Client: A tyrosine on this OmpA-like domain-containing protein from Flavobacteriaceae sits among side chains from both helices of my minibinder.

The target is: MIQVTQGDDLAKVFKIENIYFDFDKSNIRYDASVQLAKILEVMQEYPKMKIDVRSHTDSRGSDSYNMALSDRRVKSTIKWLIANGVSADRLTGRGYGESQLTNHCSNGVDCSKEEHQANRRSEFIIVSME

The starting binder is: NPFASKAEKERRTKLLEANVKSGALPLYPPNEPPKPDGPDGPPLPERPTTKEARIALIRKLVAAQ

Structure prediction before any mutation:
Amino acid sequence: MIQVTQGDDLAKVFKIENIYFDFDKSNIRYDASVQLAKILEVMQEYPKMKIDVRSHTDSRGSDSYNMALSDRRVKSTIKWLIANGVSADRLTGRGYGESQLTNHCSNGVDCSKEEHQANRRSEFIIVSME
Amino acid sequence: NPFASKAEKERRTKLLEANVKSGALPLYPPNEPPKPDGPDGPPLPERPTTKEARIALIRKLVAAQ
């Protein structure tokens, strides 16, 4: 039995893989759609669940550019979920740009591709279970 | 793994095929050539341009789960 709690990232709880976007793009890739179908299945299993969708970039590029890019990516993700039957009132979200890095790889720091890739992520935070 | 069952994989495949047919799954822009993987991205899936090839890609991707 998988237990879920407000504040959890449902993708981490259910071990759903990260979704990726092409460089400088916000359209949903076909591999990302497979992972989003799993998000959809969880939200169908928990019909009262509400989530906050978050998108993050690495630190390459300006703060304002990355904020706008991550916002467009969240919009694309939410649009896909709505198109597949999730009520809009179950979904909130915004982009975070590079404001929530998971590691030390801020602007100007020399980091590996893997370290930057760790920051390029989407999160599906459980806001409510009722 | 709740996502590994044969029945659930088939359900995901049918959903995503319907997305391709209806246009709900966004397509790469028709005037933009396929791009190689960006400097910091993982290897990209194939970038098919016909509806049939896109459906085949969906089947392949779901099967790999």
């Amino acid at each position: 039995m998988i237990q879920v709690t407000q504040g959890d990232d449902l993708a981490k709880v259910f071990k759903i893989e990260n979704i990726y976007f092409d460089f400088d793009k916000s359209n949903i890739r076909y591999d990302a759609s497979v992972q989003l179908a799993k998000i959809l299945e969880v939200m169908q299993e928990y019909p009262k669940m509400k989530i906050d969708v978050r998108s993050h970039t690495d630190s390459r590029g300006s703060d304002s550019y990355n904020m706008a890019l991550s916002d467009r990516r969240v919009k694309s993700t939410i649009k896909w979920l709505i198109a597949n039957g999730v009520s809009a009132d179950r979904l909130t979200g915004r982009g975070y740009g590079e404001s929530q890095l998971t590691n030390h790889c801020s602007n100007g720091v020399d980091c590996s591709k893997e370290e930057h890739q760790a920051n390029r992520r989407s999160e599906f935070i459980i806001v409510s279970m009722e | 793994n709740p996502f590994a069952s044969k029945a659930e994989k088939e359900r995901r495949t049918k959903l995503l095929e319907a997305n391709v047919k209806s246009g709900a799954l966004p397509l790469y822009p028709p005037n933009e050539p396929p791009k190689p993987d960006g400097p910091d991205g993982p290897p990209l899936p194939e970038r098919p341009t016909t509806k049939e090839a896109r459906i085949a890609l969906i089947r392949k991707l779901v099967a790999a789960q």

Consultant: That is target Tyr30. All structures and binding effects here are computed and would need confirming by experiment.

Client: The first step mutates binder Leu16 to Thr, Asp40 to Gln and Leu61 to Phe. On the target, Leu16 touches Ser33, Val34 and Trp80, Asp40 meets Arg120, and Leu61 covers Tyr30 and Asp31.

Consultant: These are expected to reduce affinity greatly, so the start remains the parent, the design we build on. No reliable binding geometry emerges, and no single mutation can be blamed.

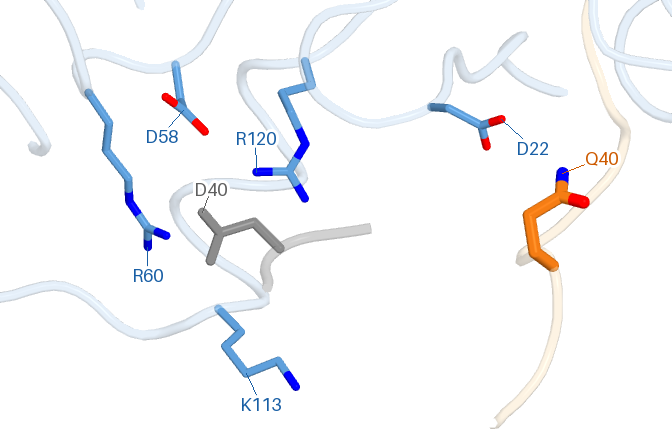
Asp40 to Gln, overlaid on the parent's pose near target Asp58 and Arg120, with the old side chain gray, the new orange and target residues blue. Only one of the repeated predictions is pictured each time, with dashes for its possible hydrogen bonds; some don't hold up in repeat predictions, and the text doesn't count them.

Client: What about Arg12 to Glu? The arginine touches target Ala37 and salt-bridges Glu41.

Consultant: A large reduction in affinity is expected. The pose is uncertain, but the new carboxylate probably repels target Glu41.

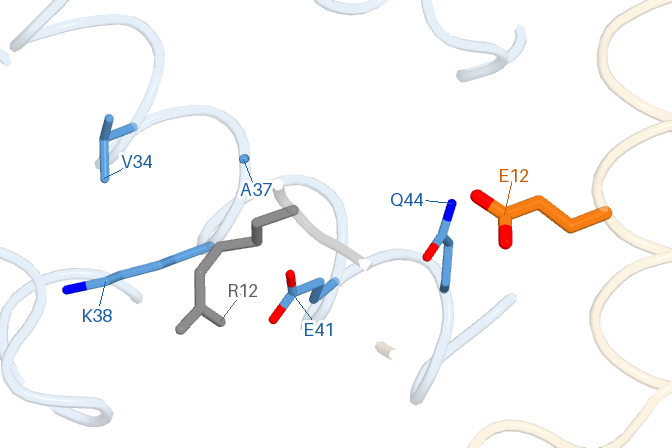
Arg12 to Glu, overlaid on the parent's pose near target Ala37 and Glu41.

Client: And Pro42 to Glu, where the binder's loop rests against target Tyr20?

Consultant: That is expected to reduce affinity sharply. No dependable complex is predicted; proline may both stiffen the loop and offer the aromatic ring a nonpolar surface.

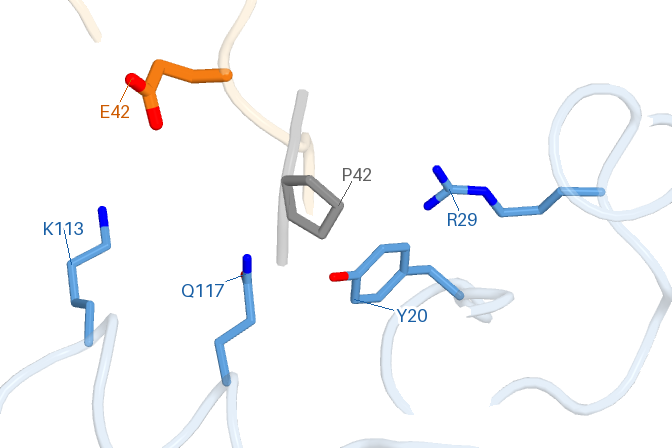
Pro42 to Glu, overlaid on the parent's pose near target Tyr20 and Arg29.

Client: Next is Asp37 to Met, at a loop position without a steady target contact.

Consultant: It is expected to enhance affinity, and becomes the parent. Methionine finds no steady partner either, and binder Glu32 loses its salt bridge to target Lys25, so the contacts don't explain the gain.

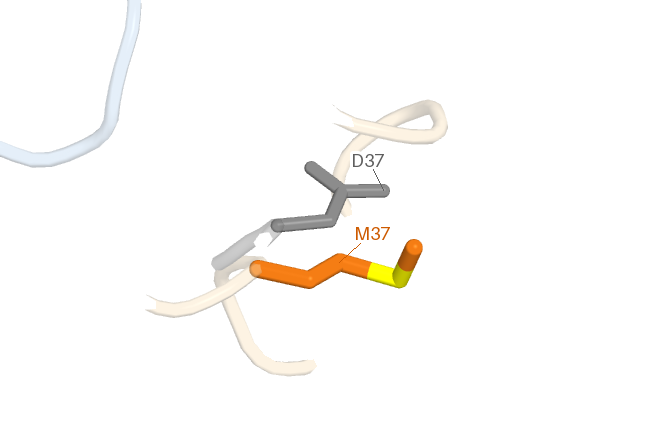
Asp37 to Met, with no target residue close enough to draw.

Client: Now Glu8 to Gln and Asp40 to Glu? Glu8 lies near the like-charged target Glu41, while Asp40 has a backbone hydrogen bond with target Arg120.

Consultant: The pair is expected to reduce affinity. Glu40 gains a salt bridge to target Arg73 but approaches Asp58, and binder Val20 loses target Tyr30. Those costs may outweigh the bridge.

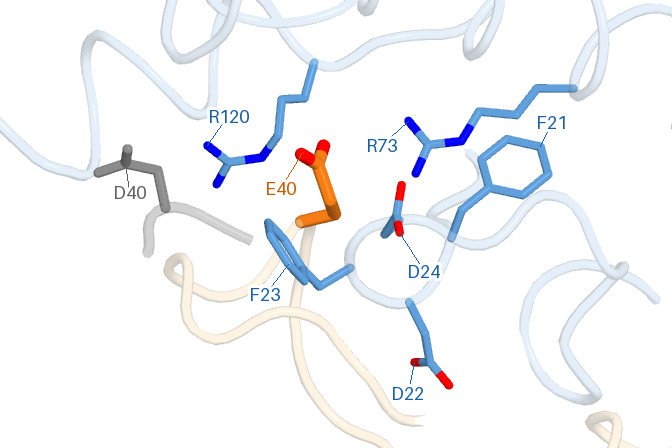
Asp40 to Glu near target Phe23, Arg73 and Arg120, with the parent overlaid on the new pose.

Client: Consider Glu8 to Val, Asn19 to Gln and Asn31 to Asp. Glu8 neighbours target Glu41, Asn19 hydrogen-bonds to target Trp80 and Asn84, and Asn31 has no steady partner.

Consultant: Together they are expected to reduce affinity greatly. Gln19 keeps both bonds, Val8 grazes target Glu41 and Asp31 stays unengaged, leaving the cause unclear.

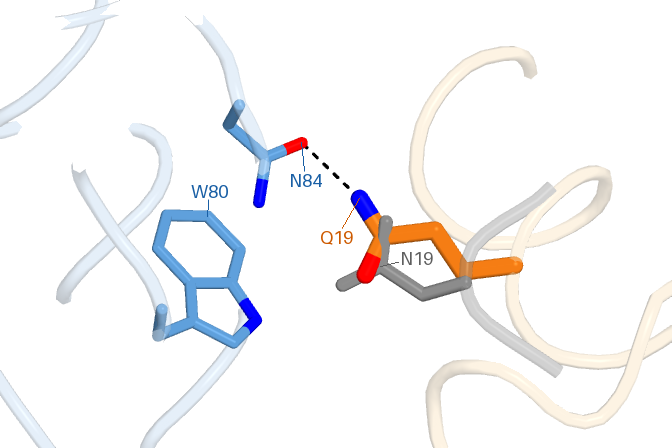
Asn19 to Gln beside target Trp80 and Asn84.

Client: How about Leu15 to Phe, Arg54 to Glu and Gln65 to Glu? Leu15 brushes the target around Leu40, Arg54 lies against target Tyr30, and Gln65 hydrogen-bonds to target Gln35 and Lys38.

Consultant: Expect greatly reduced affinity. The binder cannot be placed reliably; added bulk or negative charge could be responsible.

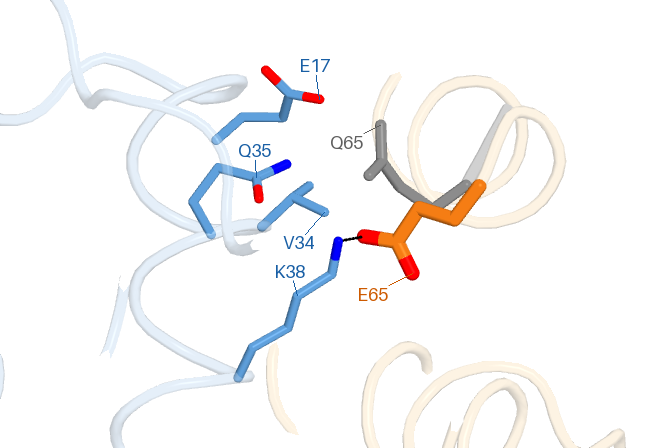
Gln65 to Glu near target Val34, Gln35 and Lys38.

Client: Then Leu27 to Pro and Arg47 to Gly? In the loop, Leu27 skims target Tyr30 and Arg47 salt-bridges target Asp22.

Consultant: This step is expected to reduce affinity sharply. The geometry is unresolved, but glycine cannot make that bridge, and either mutation might reshape the loop.

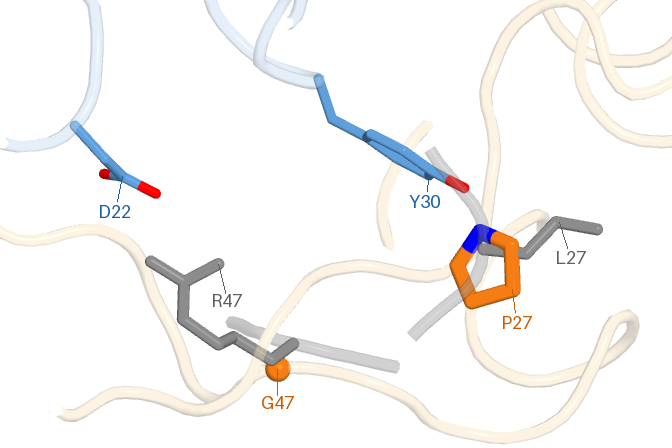
Leu27 to Pro and Arg47 to Gly near target Asp22 and Tyr30.

Client: Suppose Leu15 to Phe comes with Pro43 to Thr. Leu15 lightly touches target Ala37, Leu40, Trp80 and Asn84; Pro43 has no lasting contact.

Consultant: A large reduction in affinity is expected, with no trustworthy pose. Both steps containing Phe15 fare badly, suggesting crowding, though neither isolates it.

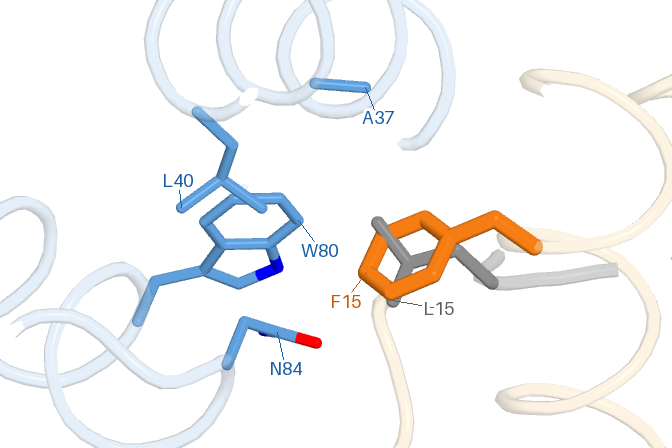
Leu15 to Phe near target Ala37, Leu40, Trp80 and Asn84.

Client: In the second helix, what of Leu61 to Val and Val62 to Thr? Leu61 covers target Tyr30 and Asp31, and Val62 just reaches target Val34.

Consultant: They are expected to reduce affinity greatly. The placement is uncertain, but shortening one side chain and making the other polar plausibly weakens hydrophobic packing.

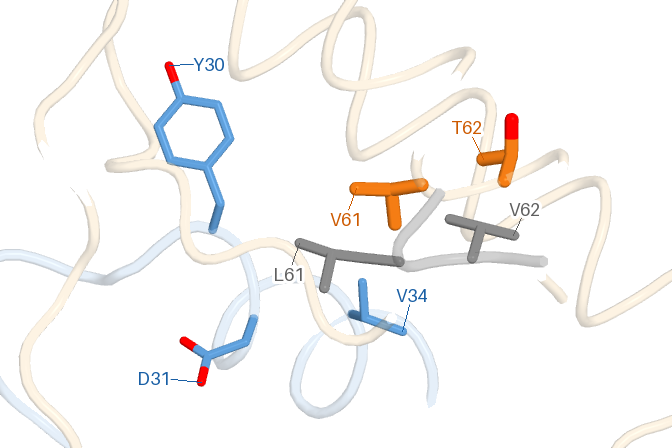
Leu61 to Val and Val62 to Thr, overlaid on the parent's pose near target Tyr30, Asp31 and Val34.

Client: And Arg12 to Tyr with Pro42 to Lys? Arg12 contacts target Ala37, Lys38 and Glu41; Pro42 meets target Tyr20.

Consultant: Affinity is expected to be much reduced. No reliable complex emerges, though removing Pro42 is again a suspect.

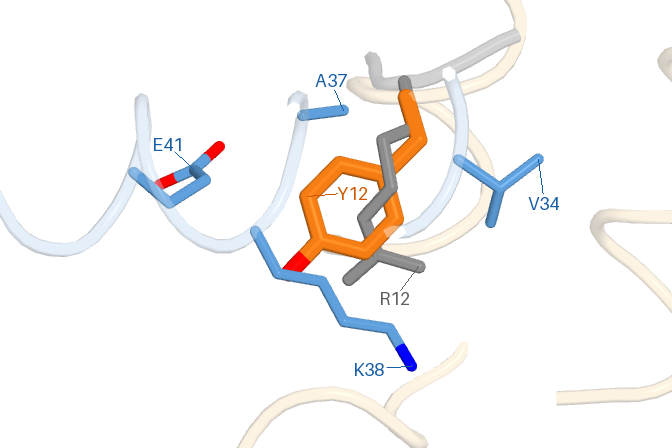
Arg12 to Tyr near target Ala37, Lys38 and Glu41.

Client: Next come Lys35 to Val and Asp40 to Gln. Lys35 sits near the like-charged target Lys25, and Asp40 against target Arg120.

Consultant: These are expected to reduce affinity greatly, leaving no dependable pose. Gln40 also featured in the first step and may fit poorly, but never appears alone.

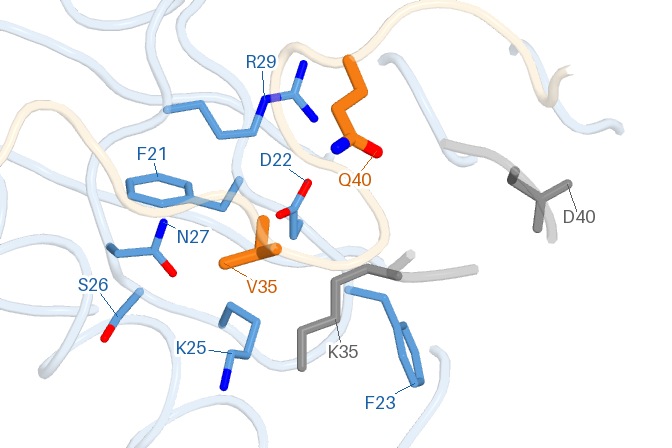
Lys35 to Val and Asp40 to Gln, overlaid on the parent's pose near target Asp22, Phe23 and Lys25.

Client: What about Lys35 to Glu, near that same target Lys25, with Arg54 to Gly, where arginine touches target Tyr30?

Consultant: This pair is expected to enhance affinity greatly, and joins Met37 in the parent. Glu35 trades the like-charge neighbour for another, target Asp22, while Gly54 hardly reaches Tyr30. Binder Leu16 gains target Ala37, and binder Leu61 gains target Val34. Relieved lysine repulsion or closer helix packing may help, but the credit cannot be divided.

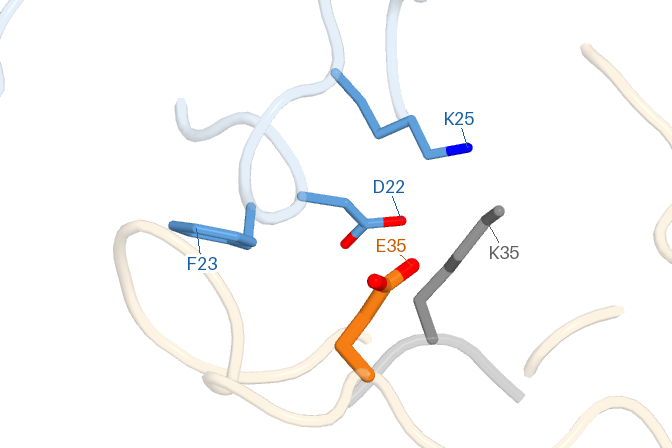
Lys35 to Glu near target Asp22, Phe23 and Lys25.

Client: Now Arg12 to Ile, Pro26 to Phe and Asp40 to Asn? On the target, Arg12 meets Ala37 and salt-bridges Glu41, Pro26 touches Tyr30, and Asp40 now bonds with Phe21, Arg73 and Arg120.

Consultant: The combination is expected to enhance affinity, and all three enter the parent. Ile12 keeps target Ala37 while binder Arg11 takes over the Glu41 bridge, perhaps making Arg12 dispensable. Phe26 touches target Asn27 and retains the backbone bond to Tyr30. Asn40 loses target Phe21 and Arg73, keeps Arg120 and gains Phe23. Binder Tyr28 also hydrogen-bonds to target Asp22. Any of these could contribute.

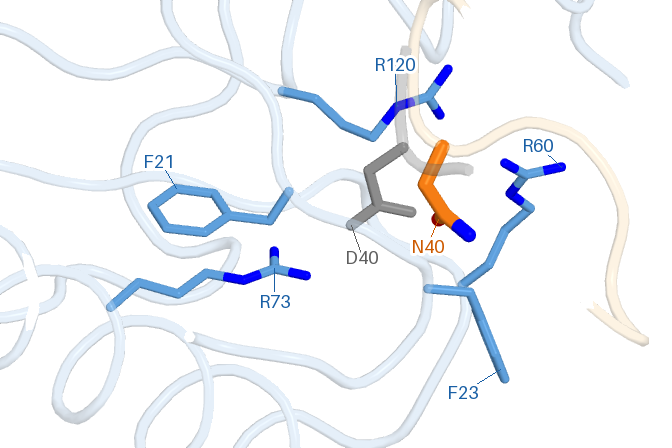
Asp40 to Asn near target Phe23, Arg73 and Arg120.

Client: How do Phe3 to Met and Leu16 to Val fare? Phe3 nestles among target Phe14, Ile16, Lys38 and Val42; Leu16 spans target Ser33, Val34, Ala37 and Trp80.

Consultant: They are expected to reduce affinity. Met3 holds no steady contact and Val16 keeps only target Ser33, so lost nonpolar packing is the likely cause.

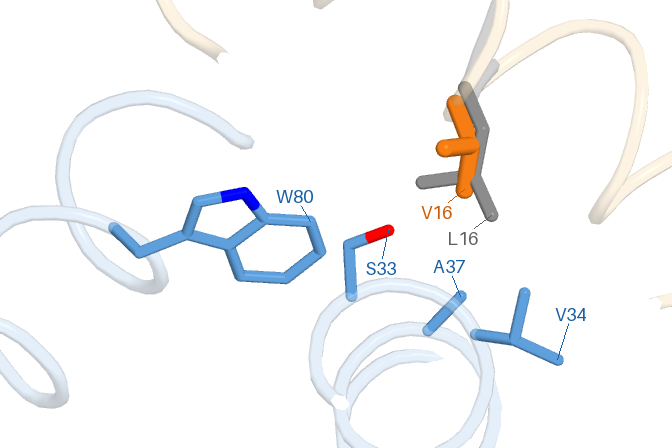
Leu16 to Val near target Ser33, Val34, Ala37 and Trp80.

Client: And Gly41 to Met with Leu44 to Arg? Gly41 has a backbone hydrogen bond to target Gln117, and Leu44 rests on target Tyr30 and Asp31.

Consultant: Reduced affinity is expected. Met41 leans on target Arg120 and Arg44 grazes target Asp22, probably a poor exchange for the lost bond and packing.

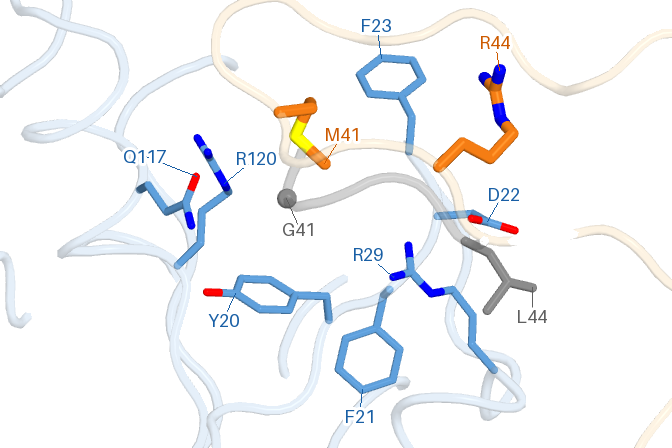
Gly41 to Met and Leu44 to Arg near target Asp22, Gln117 and Arg120.

Client: What of Tyr28 to Asn and Gly41 to Thr? The originals hydrogen-bond to target Asp22 and Gln117, respectively.

Consultant: This step is expected to reduce affinity. Asn28 has no steady partner and Thr41 makes only glancing contacts; losing both bonds may explain it.

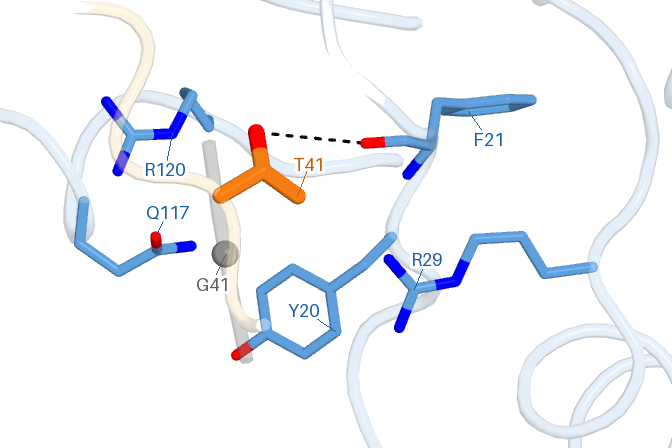
Gly41 to Thr near target Phe21, Arg29, Gln117 and Arg120.

Client: Which design comes out best?

Consultant: The current parent, carrying Ile12, Phe26, Glu35, Met37, Asn40 and Gly54. Together these are expected to enhance affinity greatly over the start, with a confidently predicted interface.

Its sequence is: NPFASKAEKERITKLLEANVKSGALFLYPPNEPPEPMGPNGPPLPERPTTKEAGIALIRKLVAAQ

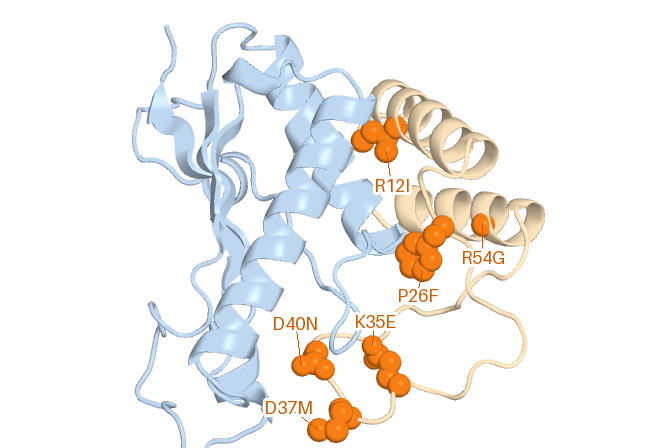
The final complex, with the target pale blue, the binder pale orange and mutated side chains as orange spheres.

Client: So what does this target want from a binder?

Consultant: The predictions favor nonpolar side chains around target Tyr30, including binder Val20, Leu25, Leu44, Leu57, Ile58 and Leu61. They also favor an aromatic at binder position 3 for the target's Phe14 patch, and leucine's reach at 16 toward target Trp80. In the binder's loop, they favor proline at 42, glycine at 41 and a short polar residue at 40.

The favored polar pairings, binder first, are Arg11 with Glu41, Tyr28 and Arg47 with Asp22, Asn19 with Trp80 and Asn84, and Gln65 with Gln35 and Lys38.

The clearest thing to avoid is glutamate at binder position 12 or 42. The predictions also discourage phenylalanine at 15, longer side chains at 40 and shorter ones at 16 or 61, though that evidence comes only from combined mutations.